Scientist: The target is the bacterial Stage 0 sporulation protein A homolog: MRILIAEDDFLSRKLIQKILLGYGKCDVVVDGVEAVESFILAHQEEEPYKLICLDIMMPRMDGTQALKKIREIEKQKGITEGERAKIIMTTALNDKETVMGSYNIGCDAYASKPLNIEKLHEVIGKLGFVKKE

The starting binder is an antibody Fv: VH: EVTLKESGPALVKPTQTLTLTCTFSGFSLSDDGVAVGWIRQPPGKALEWLANIKNNDAIYYNPSLKNRLTISKDTSKNQVVLTMTNMDPVDTATYYCARARAGLIDVWGQGTMVTVSS VL: DIQMTQSPSSLSASVGDRVTITCLASEDISFVLAWYQQKPGKAPKLLIYAARYLKSGVPSRFSGSGSGTDYTLTISSLQPEDFATYYCQQYFSLLYTFGGGTKVEIK

In silico complex, binder last:
């Protein structure tokens, strides 16, 4: 499956990529605008992302803005809830107001920072994805 | 610093084949999400996209010109080559190479003027 | 093909004027639109991407707006270096298309 990772912090980005490579091929971007651009491009290539890991705090377009735009585009394309990308938001624990707003927009899960391997695998597993051997 | 530079003939006769080379620096075509493409601009007229080649070898052509265009890359030389067959005076234009990331054209070469005449 | 209709084709303005250029797409392009500035004899230069985000180093007097099919480039206070031709370009489709351009001339 195809996976999108949007994270502007280099070390966090590498950790997330290392973990998610166990589930599929990863595209990596560093802000919310690139995340939306890559999402659109993947649909045009007829290989859309099934999983998106989206940091909230990013330059230019933050993760909640990117989430909103991605869900709007899916709706415009007639993509059903069962077909739409699963979106994990990553955030610091003290950002609870943004967490509530993001569920209202339509994220599927959250993972708090600092991230660790077990936490991220747990979140991904709850979304129904299985690690490849 | 990212730069791209076009090279090729300034003058081409009708029916001949044009070959343009884009040599770039400051990035690699092996970088994720990168594409290099060609755009032309006839004197005093609007820009027209010709072709893109991506790091994953995907190639896209302007459908109105696809039977005349071939794009290829040499990643080890940081070069992309465009070939356009059966040139006609209406193909007289400045030809630009450019980099795209995530679909966005973000850096342009300086352009090279190609005149097609007898 | 997604066709881009840009208006006006030319305008005359004075330094300090507010300038507005519009770009209409033939179908919804979901803000995936760039604006370029081109001075005579020079290559186009990216100003704005994704309809509203400034490329690094672009002055804040430039702004972009719009959604769906309707997009606008605004120069809030025109400067001498802003006299140029401006192009919109959609990159929503793999088949890139450009607007016809807007030439901004000194009055």
């Amino acid at each position: 499956m195809r996976i999108l990772i949007a994270e502007d912090d280099f070390l966090s980005r590498k950790l997330i990529q290392k973990i998610l490579l166990g589930y599929g091929k990863c595209d990596v971007v560093v802000d919310g605008v690139e995340a939306v651009e890559s999402f659109i491009l993947a649909h045009q290539e007829e290989e859309p992302y099934k999983l998106i890991c989206l940091d909230i705090m990013m330059p230019r377009m933050d993760g909640t803005q990117a989430l909103k735009k991605i869900r709007e585009i899916e709706k415009q394309k007639g993509i059903t809830e069962g077909e739409r990308a699963k979106i994990i938001m990553t955030t610091a624990l003290n950002d609870k107001e943004t967490v509530m707003g993001s569920y209202n927009i339509g994220c599927d899960a959250y993972a708090s920072k600092p991230l660790n391997i077990e936490k991220l695998h747990e979140v991904i597993g709850k979304l129904g994805f299985v690690k490849k051997e | 610093e990212v730069t791209l530079k076009e090279s090729g003939p300034a003058l081409v006769k009708p029916t001949q084949t044009l070959t343009l080379t884009c040599t770039f620096s400051g990035f690699s075509l092996s970088d994720d999400g990168v594409a290099v493409g060609w755009i032309r601009q006839p004197p005093g007229k609007a820009l027209e996209w010709l072709a893109n080649i991506k790091n994953n070898d995907a190639i896209y052509y302007n459908p109105s010109l696809k039977n005349r265009l071939t794009i290829s890359k040499d990643t080890s030389k940081n070069q992309v080559v465009l070939t356009m067959t059966n040139m006609d005076p209406v193909d007289t234009a400045t030809y630009y190479c450019a980099r795209a990331r995530a679909g966005l054209i973000d850096v342009w070469g300086q352009g090279t003027m190609v005149t097609v005449s007898s | 093909d997604i066709q881009m209709t840009q208006s006006p084709s030319s305008l005359s303005a004075s330094v300090g004027d507010r300038v507005t250029i519009t770009c209409l797409a033939s179908e919804d392009i979901s803000f995936v639109l760039a604006w370029y500035q081109q001075k005579p004899g020079k290559a186009p230069k990216l100003l704005i991407y994704a309809a509203r985000y400034l490329k690094s180093g672009v002055p804040s007097r430039f702004s972009g707006s719009g959604s769906g099919t309707d997009y606008t480039l605004t120069i809030s206070s025109l400067q001498p270096e802003d006299f140029a031709t401006y192009y919109c370009q959609q990159y929503f489709s793999l088949l890139y298309t450009f607007g016809g351009g807007t030439k901004v001339e000194i009055k």

How does it sit?

Colleague: Mostly on VL. Numbering runs sequentially along each chain, and residues without a VH or VL label are the target's. VL Phe31 lies against Val36, Met61 and Lys69, while VL Val32 and VL Phe92 cover Ile40. VL Tyr91 hydrogen-bonds to Glu37, and VH Lys54 forms a salt bridge with Glu45. All structures and binding effects here are predicted, not measured.

Scientist: What does VL Tyr53 to Gln do?

Colleague: The tyrosine rests on Val33 and Arg60. With glutamine, predicted affinity decreases, so the starting design remains the incumbent. No reliable pose emerges, but glutamine probably cannot replace the ring's broad packing surface.

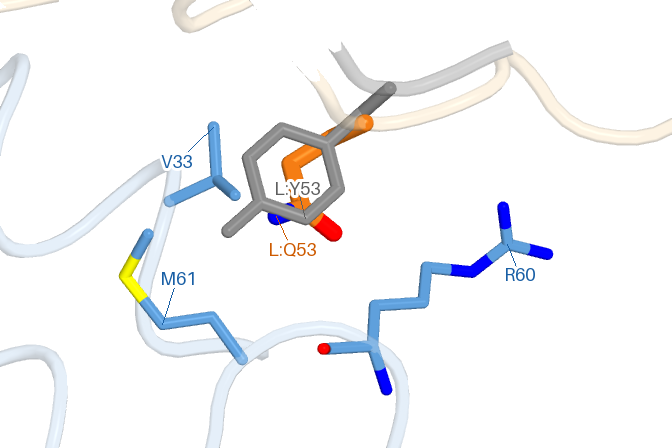
VL Tyr53 to Gln near Val33, Arg60 and Met61, with the old side chain gray, the new one orange and target residues blue. Each close-up shows one of several predicted models, with close polar atoms joined by dashes; only those that persist from model to model count as bonds in the text.

Scientist: And VL Tyr49 to Phe?

Colleague: This framework tyrosine also touches Val33 and Arg60, hydrogen-bonding to the latter. The candidate is a poorer predicted binder and is dropped. Its placement is uncertain, though removing only the hydroxyl suggests that group helps here.

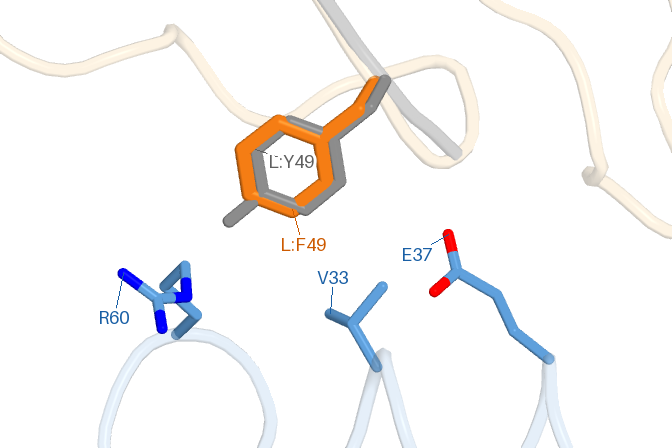
VL Tyr49 to Phe, overlaid on the earlier pose, near Val33, Glu37 and Arg60.

Scientist: What about VL Ala50 to Tyr together with VL Tyr53 to Gln?

Colleague: The alanine grazes Val33 and Glu37, and the tyrosine covers Val33 and Arg60. The pair is predicted to bind more weakly and is set aside. There is no dependable pose, but a ring added nearby apparently fails to make up for the one removed.

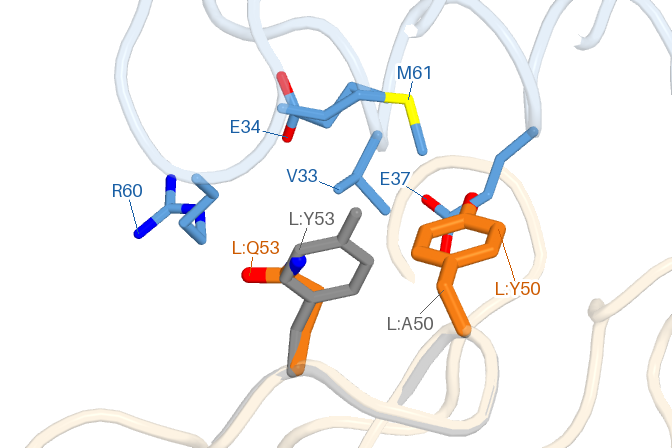
VL Ala50 to Tyr and VL Tyr53 to Gln, overlaid on the earlier pose, near Val33, Glu37 and Arg60.

Scientist: How does VH Ala102 to Asn fare?

Colleague: This CDR-H3 alanine only brushes Glu37, Ser38 and Leu41. Predicted affinity decreases, and the incumbent stays. The candidate cannot be placed with confidence, so contacts offer no explanation.

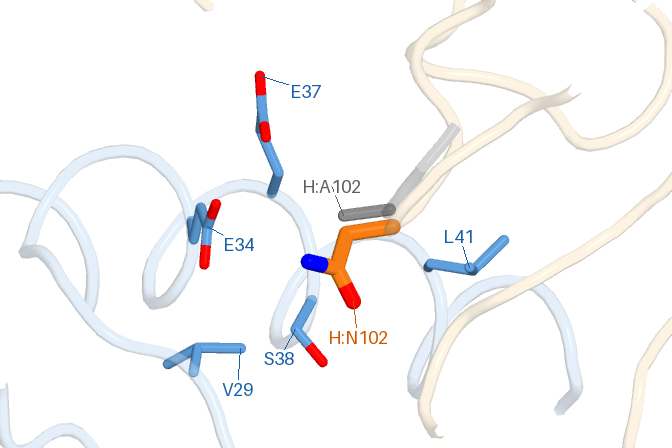
VH Ala102 to Asn near Glu37, Ser38 and Leu41.

Scientist: And VH Ala102 to Arg?

Colleague: Starting from the same faint contacts, predicted affinity increases greatly, making this the incumbent. Arginine lies along Glu34 and Glu37 and forms salt bridges with both. A long, positive side chain likely suits this acidic helix face, enough to outweigh VH Asp32 now sitting near the like-charged Asp27.

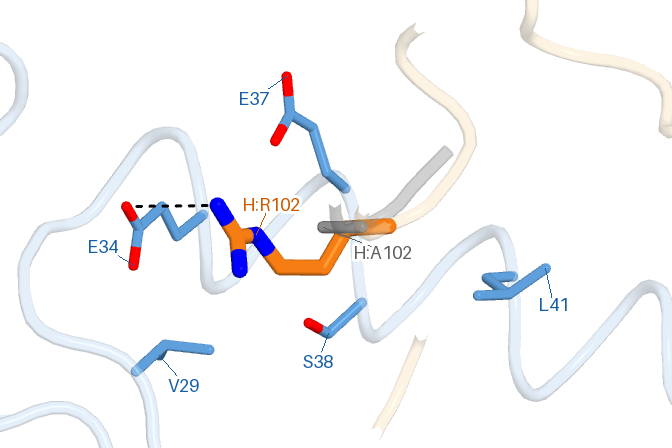
VH Ala102 to Arg near Glu34, Glu37 and Ser38.

Scientist: What happens with VL Tyr91 to Arg?

Colleague: The tyrosine packs against Glu37 and hydrogen-bonds to it. The modelled interface deteriorates sharply, so tyrosine stays. The arginine pairs with Glu37 and has a backbone hydrogen bond to Gln44, but VH Arg102 loses its Glu37 salt bridge and Glu34 packing. Losing the ring and disturbing that neighbour probably outweigh the new charge pair and some packing gained elsewhere.

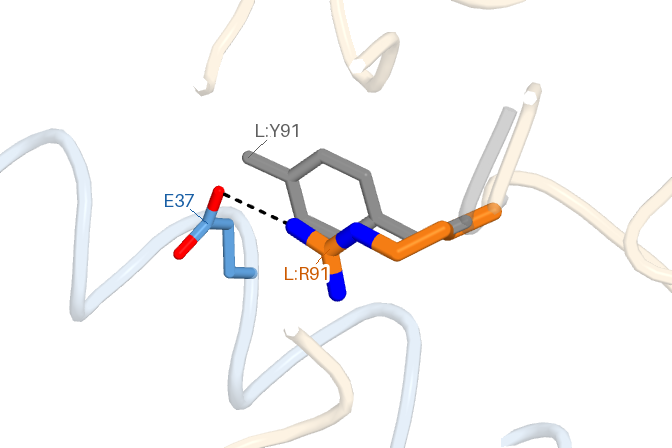
VL Tyr91 to Arg beside Glu37.

Scientist: And VH Lys54 to Arg?

Colleague: The lysine leans on Glu45 and forms a salt bridge with it. Predicted affinity is about the same, and the incumbent holds. Arginine keeps the bridge and shifts its packing to Leu41, suggesting either positive residue serves.

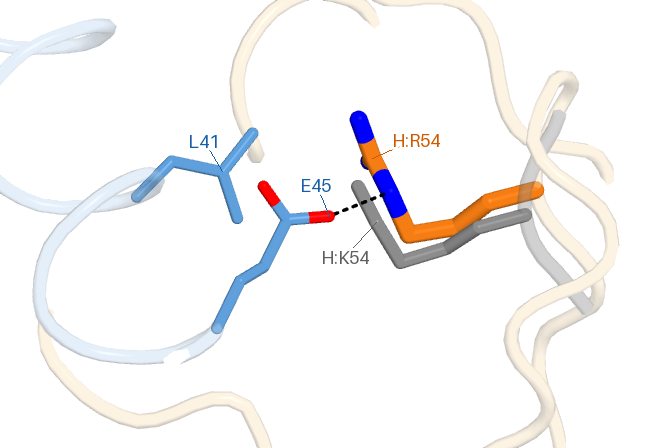
VH Lys54 to Arg near Leu41 and Glu45.

Scientist: What about VH Arg102 to Ala with VL Phe92 to Leu?

Colleague: The arginine bridges Glu34 and Glu37, while the phenylalanine covers Ile40. This candidate is a far poorer predicted binder and is discarded. No trustworthy pose results. The missing charge is a plausible cause, but the leucine's share cannot be separated.

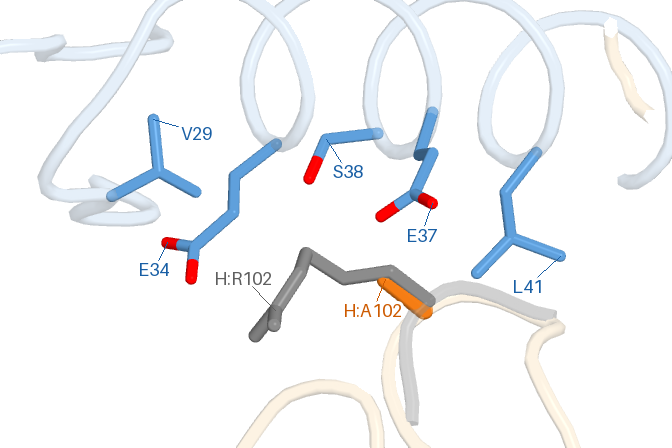
VH Arg102 to Ala, overlaid on the earlier pose, near Glu34 and Glu37.

Scientist: And VH Arg102 to His?

Colleague: This replaces the same partner of Glu34 and Glu37. Predicted affinity decreases steeply, so arginine remains. Histidine touches Val29 and Glu34 and hydrogen-bonds to Ser38, while VH Arg101 pairs with Glu34. Being shorter and mostly neutral, histidine presumably serves the glutamates poorly even with that help.

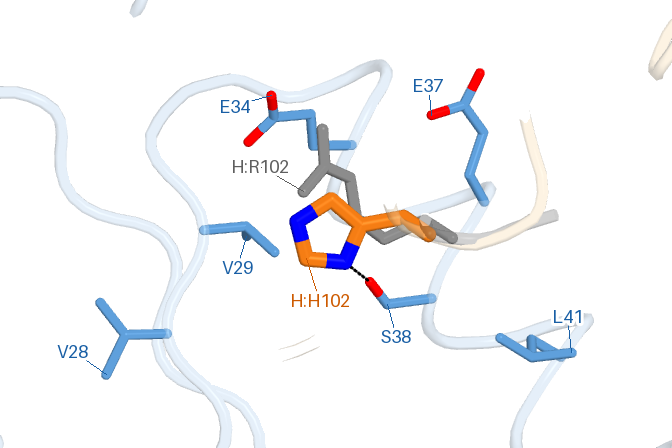
VH Arg102 to His near Val29, Glu34, Glu37 and Ser38.

Scientist: What does VH Leu104 to Lys do?

Colleague: The leucine hardly reaches Glu37. The candidate is predicted to bind more tightly and becomes the incumbent. Lysine takes over the Glu37 salt bridge from VH Arg102, which gains Val29 packing and a hydrogen bond to Ser38. Sharing the helix between two positive residues may explain the gain. VL Tyr49 loses its hydrogen bond to Arg60, so that bond seems dispensable now.

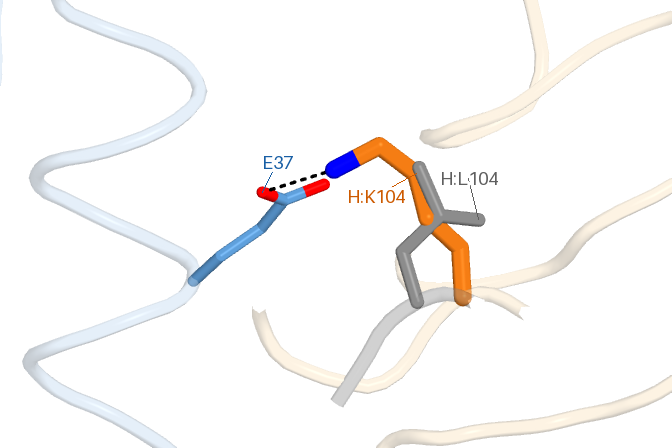
VH Leu104 to Lys beside Glu37.

Scientist: How about VH Arg102 to Pro?

Colleague: The arginine now contacts Val29, Glu34 and Glu37 and hydrogen-bonds to Ser38. The modelled interface deteriorates, leaving the incumbent in place. Proline touches only Glu34, while VL Ser30 comes off Ile73 and VL Val32 off Ile40. Lost reach and charge are likely causes, perhaps along with a stiffer loop.

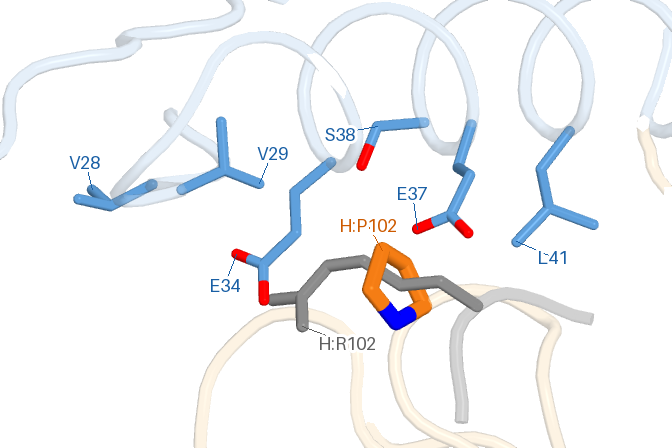
VH Arg102 to Pro near Val29, Glu34, Glu37 and Ser38.

Scientist: And VH Asp57 to Lys with VH Ala58 to Tyr?

Colleague: Neither CDR-H2 residue has a lasting target contact. Predicted affinity increases, and both substitutions are carried forward. Lysine forms a salt bridge with Glu47, and tyrosine lies against Glu45 and Glu47, hydrogen-bonding to the latter. VH Tyr60 also meets Glu45, though VH Lys54 approaches the like-charged Arg2. Charge reversal and added surface both plausibly suit this acidic patch, but neither can be credited alone.

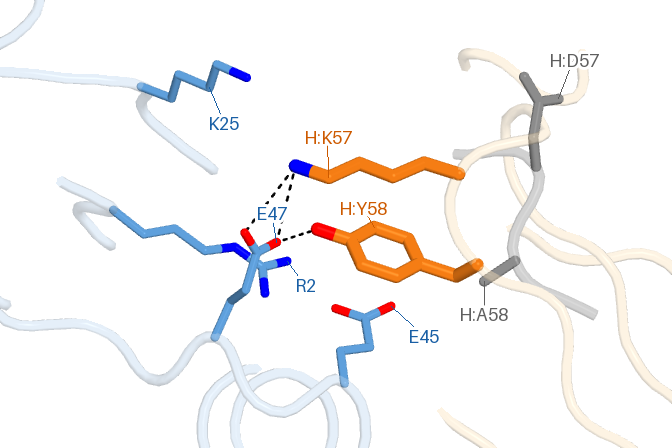
VH Asp57 to Lys and VH Ala58 to Tyr near Arg2, Glu45 and Glu47.

Scientist: What happens with VH Arg102 to Ala plus VH Lys104 to Leu?

Colleague: The arginine pairs with Glu34, touches Glu37 and hydrogen-bonds to Ser38, and the lysine pairs with Glu37. The candidate is predicted to bind much more weakly and is rejected. Alanine merely touches Glu37, leucine has no steady partner, and some contacts in other loops lapse. The CDR-H3 charges appear to anchor the interface even with the new CDR-H2 contacts available.

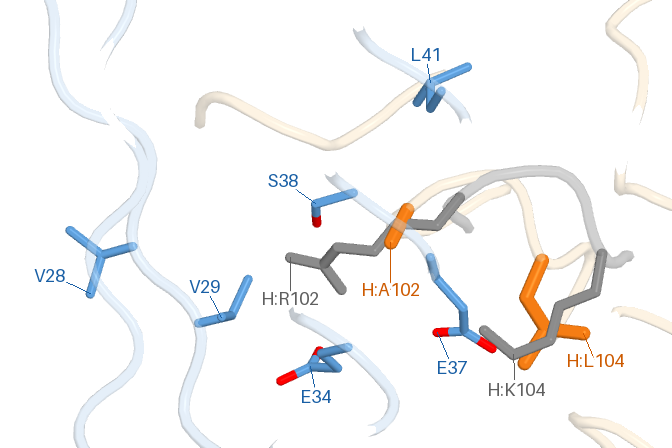
VH Arg102 to Ala and VH Lys104 to Leu near Glu34, Glu37 and Ser38.

Scientist: And VH Tyr58 to Lys with VL Leu94 to Gln?

Colleague: The tyrosine covers Glu45 and Glu47, hydrogen-bonding to Glu47, and the leucine rests on Gln44. The result is a poorer predicted binder, so neither is kept. Glutamine still touches Gln44, but lysine only hydrogen-bonds to the Glu45 backbone, and VH Tyr60 leaves Glu45. Ring packing may matter more than charge here, although the two effects are not separated.

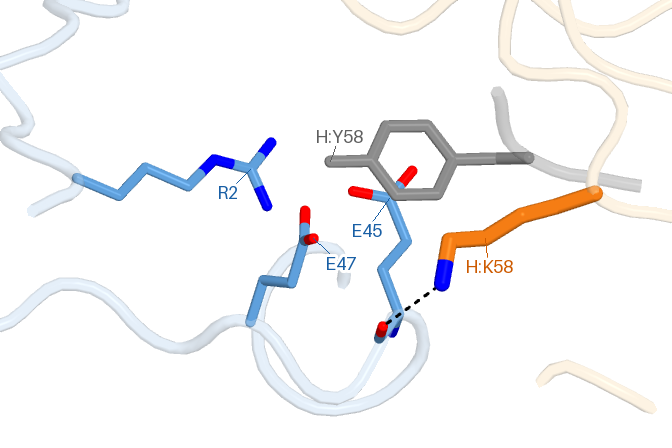
VH Tyr58 to Lys near Arg2, Glu45 and Glu47.

Scientist: What about VH Lys104 to Arg?

Colleague: The lysine forms a salt bridge with Glu37. Predicted affinity is essentially unchanged, so lysine stays. Arginine preserves the bridge and adds packing there, while VL Tyr91 and VL Tyr96 lose hydrogen bonds to Gln44. Positive charge seems to be the main requirement.

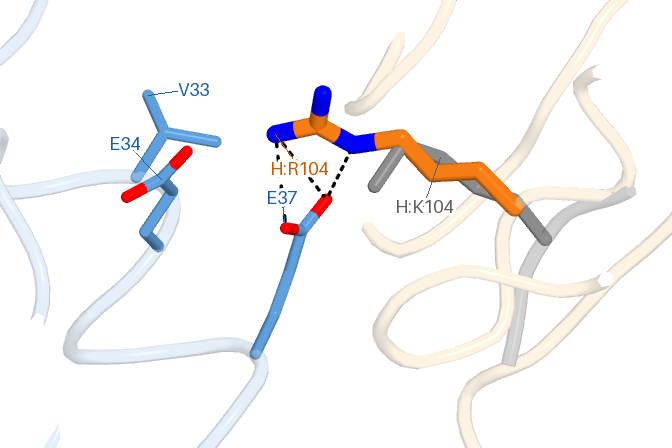
VH Lys104 to Arg near Val33, Glu34 and Glu37.

Scientist: And VL Ser30 to Phe with VL Tyr96 to Gly?

Colleague: The serine touches Ile73, and the tyrosine packs against and hydrogen-bonds to Gln44. The candidate is predicted to bind about as tightly as the incumbent, which remains. Phenylalanine spreads across Glu72, Ile73 and Gln76, while glycine has no stable contact and some CDR-H2 packing disappears. A gain and a loss may cancel, or both may matter little.

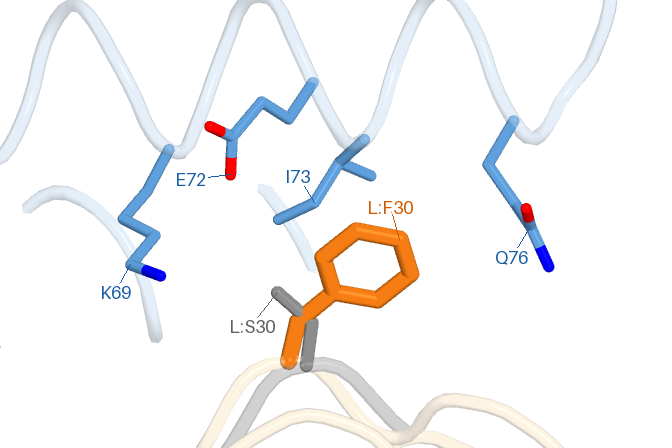
VL Ser30 to Phe near Glu72, Ile73 and Gln76.

Scientist: What does VH Lys54 to Arg do in this incumbent?

Colleague: The lysine still pairs with Glu45, now close to Arg2. Predicted affinity again holds roughly level, and lysine is retained. Arginine adds contact with Leu41 but keeps both the salt bridge and the like-charged neighbour, which probably explains the tie.

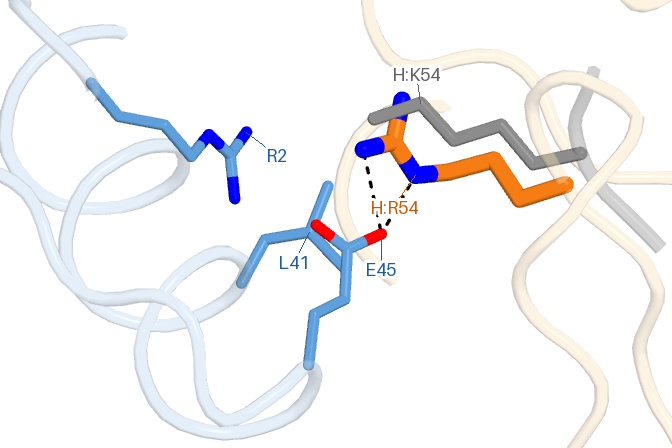
VH Lys54 to Arg near Arg2, Leu41 and Glu45.

Scientist: Which design comes out best overall?

Colleague: The one carrying VH Asp57 to Lys, VH Ala58 to Tyr, VH Ala102 to Arg and VH Leu104 to Lys, with VL unchanged. It is a far better predicted binder than the start, with a confidently modelled interface: VH: EVTLKESGPALVKPTQTLTLTCTFSGFSLSDDGVAVGWIRQPPGKALEWLANIKNNKYIYYNPSLKNRLTISKDTSKNQVVLTMTNMDPVDTATYYCARARRGKIDVWGQGTMVTVSS VL: DIQMTQSPSSLSASVGDRVTITCLASEDISFVLAWYQQKPGKAPKLLIYAARYLKSGVPSRFSGSGSGTDYTLTISSLQPEDFATYYCQQYFSLLYTFGGGTKVEIK

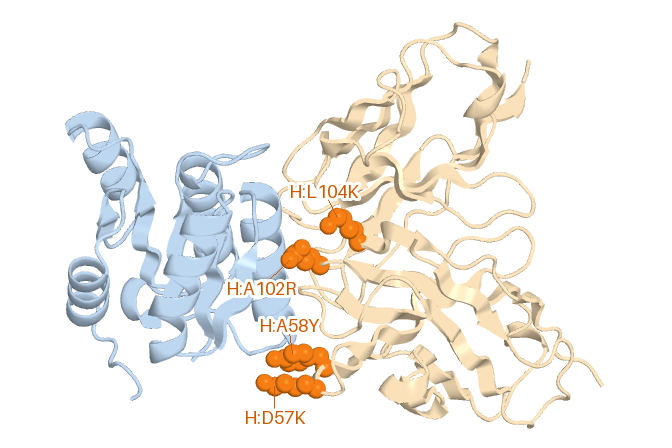
The final complex, with the target pale blue, the binder pale orange and side chains that differ from the start as orange spheres.

Scientist: So what does this target want from a binder?

Colleague: The predictions favor long, positive side chains facing its glutamates. The clearest preference is arginine at VH 102, against Glu34, Glu37 and Ser38. Lysine or arginine serves at VH 104 for Glu37 and at VH 54 for Glu45. VH Lys57 and VH Tyr58, as a pair, extend the interface to Glu47.

They also favor keeping the tyrosines at VL 49, VL 53 and VL 91, around Val33, Arg60 and Glu37. VL Phe31 and VL Phe92 cover hydrophobic surface at Val36, Met61 and Ile40, though their individual contributions are not isolated.

They argue against short or neutral residues at VH 102, leucine at VH 104, and trading a well-packed ring for charge, as at VL 91. Added positive charge is predicted to help where the old residue leaves a glutamate almost untouched.